Biochemist: The target's only tryptophan sits on a helix in the binding site. The protein is UPF0473 protein AOC36_06010, from the Terrabacteria group, possibly just one domain of it.

Its sequence is: MDETTMIVIDNEGNEVTMEILFTFKDDNYGKEYVLYINPEDEDGEVYVSSYTEEGELLDITDEQEWDMIEEVFNAFILKHDEDLVH

The binder, a nanobody, starts as: QVQLQESGGGLVQAGSSLRLACAATGSISNIKIMGWYRQAPGKQRGMVAIIGDDGKTKYADSVKGRFTISRDNAKNTVYLQMNSLKPEDTATYYCHAYSTGRVGNKISIEDYWGQGTQVTVSS

Predicted starting complex, target first:
């Protein structure tokens, strides 16, 4: 993804514009991932999904996959401290 | 709640050294990044040095080669060794800690700030 935002459909069917923090590809899992936030939320929660070439967002259910993603996210924080520090 | 306690600030002459320490207490289970930011009067708060729990570091260009950050993960304490201090280093130095956790399919993040410690470098 080259965009800084994307549209997500919530549980009520509403379109929600989300801000993309970053995307990455992992060769071991052969998947691409997007980490994004709801700019309207003050919770400090970062959404995590894999996505297909068609743009479908999929949940992460494998614990090792999650561990890898968290390591990538921590490296992102260290590199982009000014974007995430309040 | 996390509390950050800074120590080690003071008034020193140019060319001197100081060592700042910051201890984190409270609900500290997932602190991943700790570091130091500084703010001089009339300027925006800026990063000085940060360190991850894996020991990786990042420094502002203005302090590279003079300042060294280190971390004791067992004590959740971060140190800033400040050598060859310059009047331009005069600022309030703030400790910062960044924690993460997992909630469902989301990463939760929290950041915490100390009250700040004054460093004044006279010529």
């Amino acid at each position: 993804m080259d965009e800084t935002t994307m549209i997500v459909i919530d549980n009520e069917g509403n379109e929600v514009t989300m801000e993309i923090l970053f995307t990455f590809k992992d060769d071991n899992y052969g998947k691409e991932y997007v980490l994004y936030i709801n700019p309207e939320d003050e919770d400090g929660e970062v959404y995590v999904s894999s996505y297909t070439e068609e743009g479908e967002l999929l949940d992460i259910t494998d614990e090792q996959e999650w561990d890898m993603i968290e390591e990538v996210f921590n490296a992102f924080i260290l590199k982009h401290d000014e974007d995430l520090v309040h | 709640q996390v509390q950050l306690q800074e120590s080690g600030g003071g008034l020193v002459q140019a060319g001197s050294s100081l060592r700042l320490a910051c201890a984190a207490t409270g609900s500290i289970s997932n602190i991943k990044i700790m570091g130091w930011y500084r703010q001089a009067p009339g300027k925006q708060r800026g990063m000085v040095a940060i360190i991850g729990d894996d020991g990786k570091t990042k420094y502002a260009d203005s302090v590279k080669g003079r300042f060294t950050i280190s971390r004791d993960n067992a004590k959740n304490t971060v140190y800033l060794q400040m050598n060859s201090l310059k009047p331009e280093d005069t600022a309030t130095y703030y400790c910062h800690a960044y924690s993460t956790g997992r909630v469902g399919n989301k990463i939760s993040i929290e950041d915490y700030w100390g009250q700040g410690t004054q460093v004044t470098v006279s010529s």

How do they meet?

Structural biologist: Every structure and every effect on binding here is computed rather than measured. Numbering runs sequentially along each chain, with no antibody scheme. The binder's CDR3 pairs backbone to backbone with target G44, V46 and V48 and lies against W66 and F73. CDR1 and CDR2 cover target I77 and L78, while framework residues reach D81 and V85.

Biochemist: The first trial is T100S, in CDR3. What happens?

Structural biologist: Predicted affinity is essentially unchanged. Threonine only grazes target F73, N74 and I77. Serine hydrogen-bonds to N74, but binder N105 loses its backbone bond to target V48. The start remains the working design.

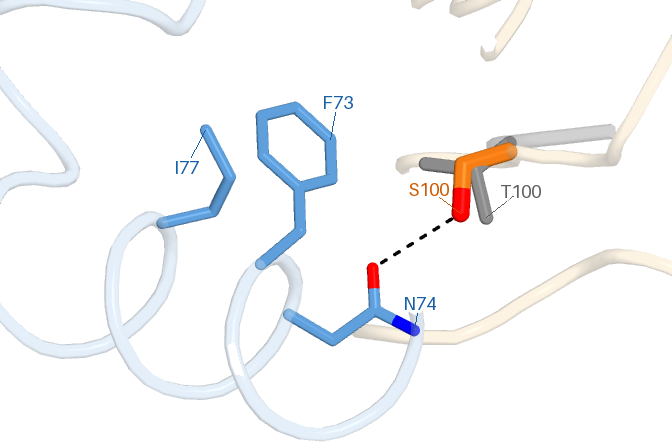
T100S beside target F73, N74 and I77, with the old side chain gray, the new one orange and target residues blue. Each close-up shows one of several predicted models, with close polar atoms joined by dashes; the text goes by what most predictions agree on, which may be fewer bonds.

Biochemist: What about G52L/G104I/D111S, across CDR2 and CDR3?

Structural biologist: Predicted affinity falls, so the set is dropped. L52 rests on target L78, which glycine hardly reached, but binder I33 loses that same contact. I104 finds no stable partner, and S111 gives up the aspartate's hydrogen bond to target H86. No single mutation can be blamed.

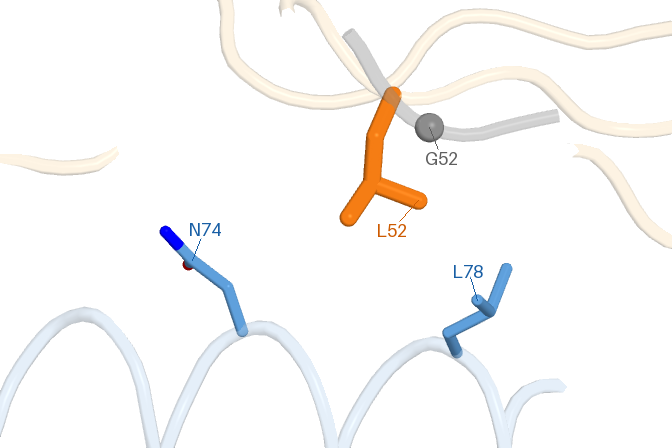
G52L with target N74 and L78.

Biochemist: And Y98F/T100S/D111N, all in CDR3?

Structural biologist: Predicted affinity rises, and this becomes the working design. Without its hydroxyl, F98 contacts target F73 as well as I77. S100 touches F73 and bonds to N74, while N111 trades target H86 for the L84 backbone. T100S alone was neutral, so the other mutations probably matter, though their shares are unknown.

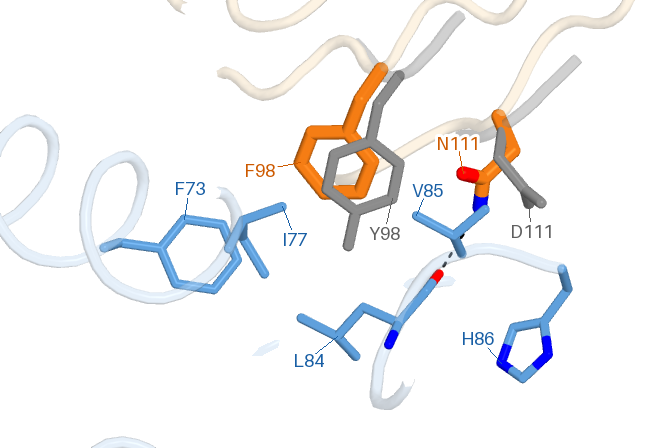
Y98F and D111N among target F73, I77, L84, V85 and H86.

Biochemist: R102V removes a charge from CDR3. How does it fare?

Structural biologist: It raises predicted affinity and is kept. Arginine lay on target W66 and formed a salt bridge with E63. Valine sits against W66 and E70, and binder K32 gains a salt bridge to E70. A compact nonpolar group seems to suit this helix face better than a long, flexible one.

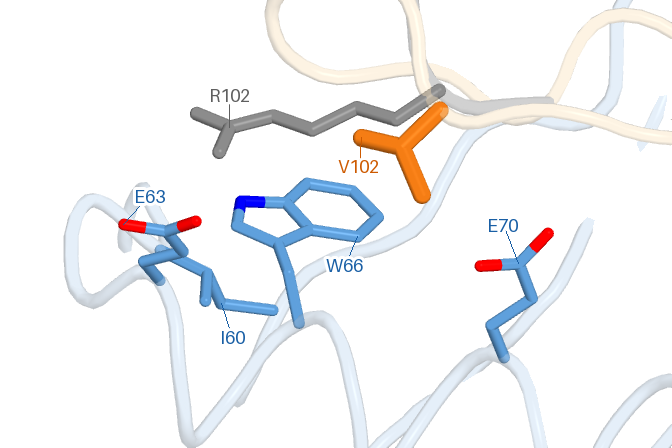
R102V with target I60, E63, W66 and E70.

Biochemist: What does K56R do in CDR2?

Structural biologist: Predicted affinity holds level. Arginine leans on target L78, which lysine only brushed, but the added contact brings no evident benefit. K56 stays.

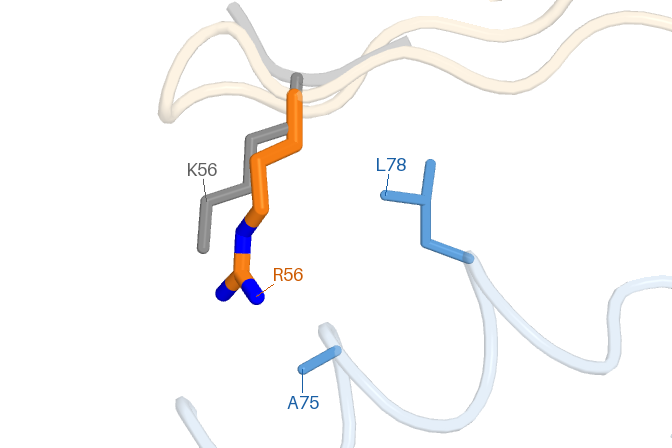
K56R near target A75 and L78.

Biochemist: Back in CDR3, what about V102S?

Structural biologist: Predicted affinity falls sharply, so valine stays. Serine hydrogen-bonds to target W66 and E70, but the salt bridge from binder K32 disappears, as does F98's contact with target F73. The new bonds probably cannot repay the loss of nonpolar cover, since water already offers those groups similar partners.

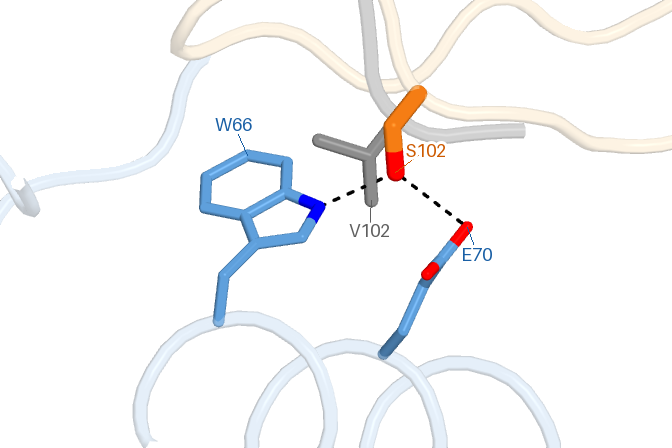
V102S against target W66 and E70.

Biochemist: And N105D, further along that loop?

Structural biologist: That lowers predicted affinity and is discarded. Asparagine lightly touches target V48, D59, I60 and W66, whereas aspartate only skims W66. Repulsion from D59 on this acidic target is a plausible cause.

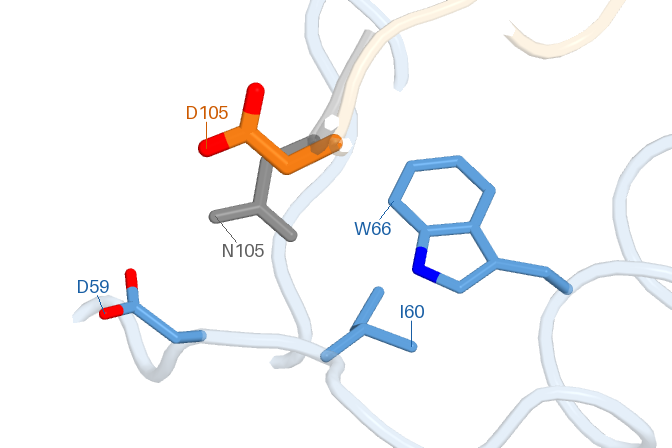
N105D near target D59, I60 and W66.

Biochemist: Next is K32R/S100F/N105L, in CDR1 and CDR3.

Structural biologist: Predicted affinity falls, and none is retained. R32 forms salt bridges with target E70 and E71, and L105 lies on D59 and W66. F100 covers E70, F73 and N74, but serine's hydrogen bond is gone and binder F98 loses F73. Crowding is possible, though the three effects cannot be separated.

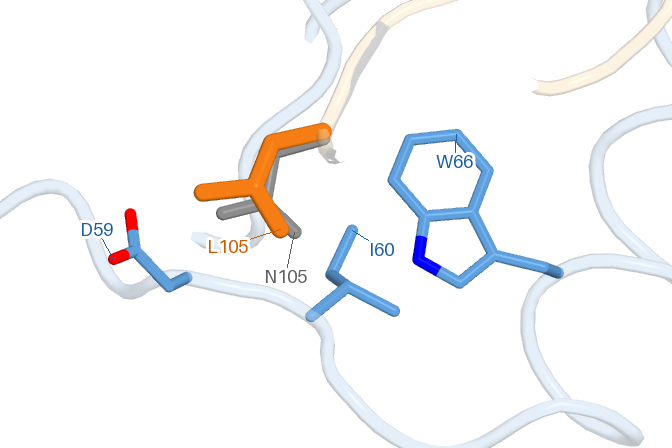
N105L with target D59, I60 and W66.

Biochemist: How about I33Y/I107Y/N111M, in the same two loops?

Structural biologist: There is a large fall in predicted affinity, with no reliable binding geometry to inspect. In the working design, which stands, I33 rests on target I77 and L78, I107 on V48 and F73, and N111 bonds to the L84 backbone. Tyrosines may be too bulky, but that is conjecture.

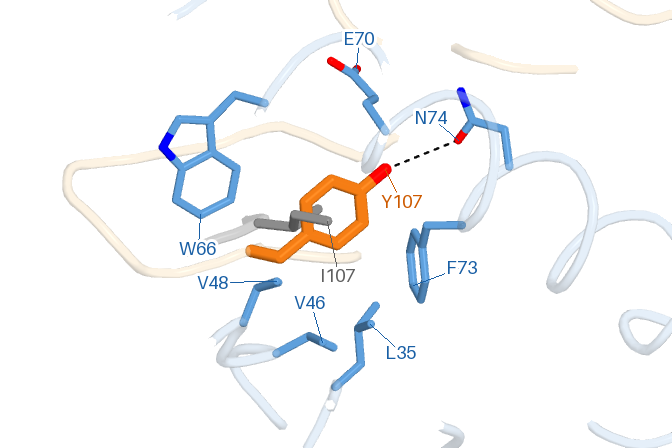
I107Y with target L35, V46, V48, W66, E70, F73 and N74.

Biochemist: What follows from K58N, in CDR2?

Structural biologist: Predicted affinity rises, and N58 joins the working design. Lysine had a salt bridge to target D81 and a hydrogen bond to the K79 backbone. Asparagine bonds to the L78 backbone instead. A short side chain may be cheaper to hold in place, and exposed salt bridges often contribute little.

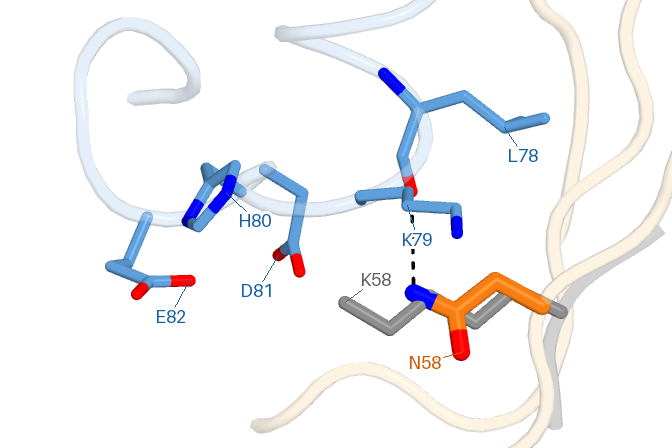
K58N beside target L78, K79, H80, D81 and E82.

Biochemist: Then V102I/N105G/I109V, within CDR3?

Structural biologist: Predicted affinity barely moves, so the working design stands. I102 keeps valine's contacts with target W66 and E70, while G105 has less hold on W66 than asparagine. V109 retains the backbone bond to target G44 and the contact with F73, but no longer reaches L84. Small effects could be cancelling.

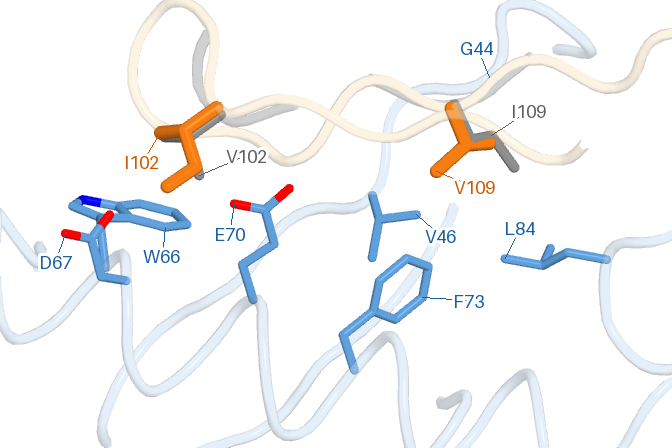
I109V and V102I with target G44, V46, W66, D67, E70, F73 and L84.

Biochemist: What about K106L, where CDR3 runs along the target's strand?

Structural biologist: It leaves predicted affinity about the same and is not adopted. Leucine lies on target E45 and Y47 as lysine does, without the salt bridge to E45. That charge pair looks dispensable.

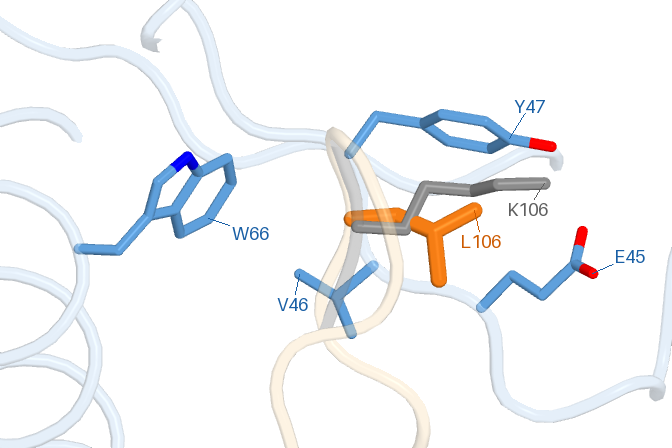
K106L with target E45, V46, Y47 and W66.

Biochemist: I33L swaps one isomer for another in CDR1. The result?

Structural biologist: Predicted affinity falls steeply, so isoleucine stays. Leucine keeps target I77 but exchanges L78 for D81. Binder Y37 and M47 pick up target E82, and binder S100 loses its hydrogen bonds to E70 and N74. Moving the side chain's branch point apparently shifts how the whole helix sits.

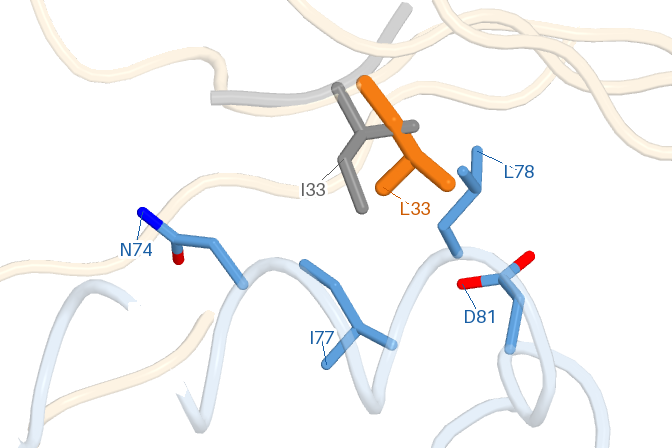
I33L among target N74, I77, L78 and D81.

Biochemist: And K106H, in CDR3?

Structural biologist: No real change in predicted affinity, and lysine remains. Histidine, like leucine, covers target E45 and Y47 without a salt bridge, again suggesting that charge matters little here.

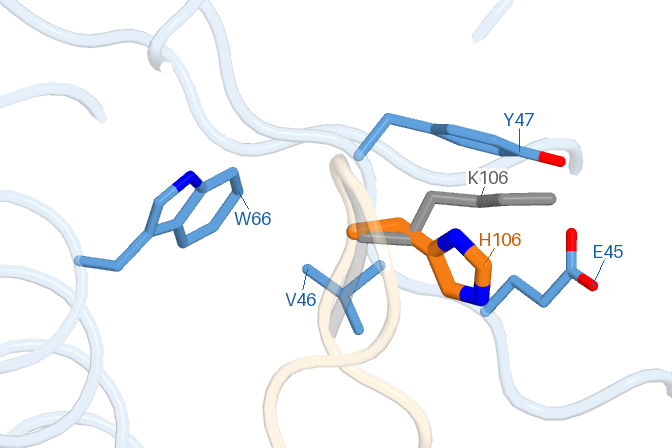
K106H with target E45, V46, Y47 and W66.

Biochemist: What does V102F do in that loop?

Structural biologist: Predicted affinity falls a long way, and the mutation is rejected. Phenylalanine touches target W66 and E70 just as valine does, while binder S100 loses its bond to E70. Those contacts hardly explain so large a drop, though the ring may be too big to seat well.

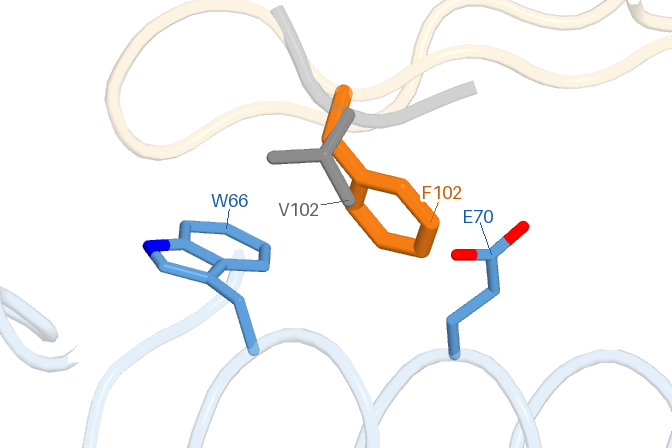
V102F against target W66 and E70.

Biochemist: And F98L/S100R/I109V, also in CDR3?

Structural biologist: Predicted affinity falls heavily, and no trustworthy complex emerges, so these are left out. The mutations alter F98 on target F73 and I77, S100 at E70 and N74, and I109 on G44, F73 and L84. I109V was tolerated in another combination, which casts suspicion on the other two without settling it.

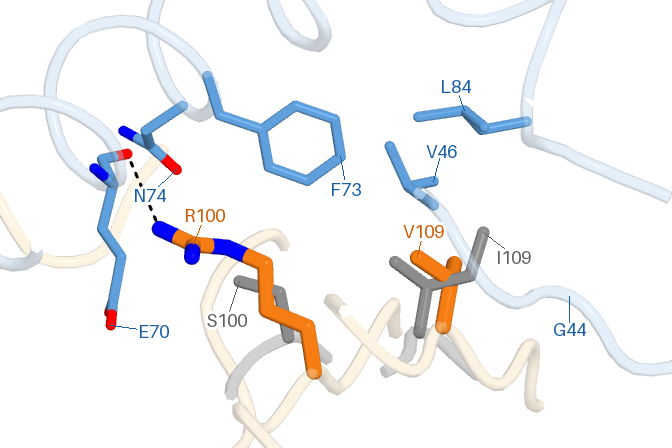
I109V and S100R with target G44, V46, E70, F73, N74 and L84.

Biochemist: Which design is best overall?

Structural biologist: The one carrying K58N/Y98F/T100S/R102V/D111N. Its predicted affinity is far above the start's, and its interface is modelled with confidence.

Its sequence is: QVQLQESGGGLVQAGSSLRLACAATGSISNIKIMGWYRQAPGKQRGMVAIIGDDGKTNYADSVKGRFTISRDNAKNTVYLQMNSLKPEDTATYYCHAFSSGVVGNKISIENYWGQGTQVTVSS

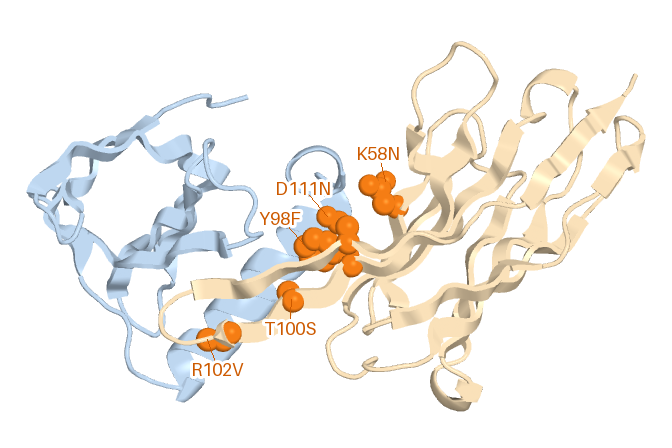
The final complex, with the target pale blue, the binder pale orange and side chains that differ from the start as orange spheres.

Biochemist: So what does this target want from a binder?

Structural biologist: The predictions favor nonpolar side chains of well-matched shape along its helical face: binder V102 on target W66, F98 on F73 and I77, and I33 on I77 and L78. Binder I107 and I109 add backbone pairing with target V46 and G44 while flanking F73, and framework Y37, H96 and W113 gather around target V85.

Short polar residues suit the binder's other contacts, with N58 and N111 bonding to the target backbone and S100 to E70 and N74. Binder K32 pairs with target E70, yet salt bridges are not always worth keeping: replacing those at binder 58 and 102 raises predicted affinity, and position 106 accepts leucine or histidine.

The predictions argue against serine or phenylalanine at binder 102, leucine at 33 and aspartate at 105. Combinations that put bulky residues at 100, or at 33 and 107, also fare poorly, though there the blame cannot be pinned on one mutation.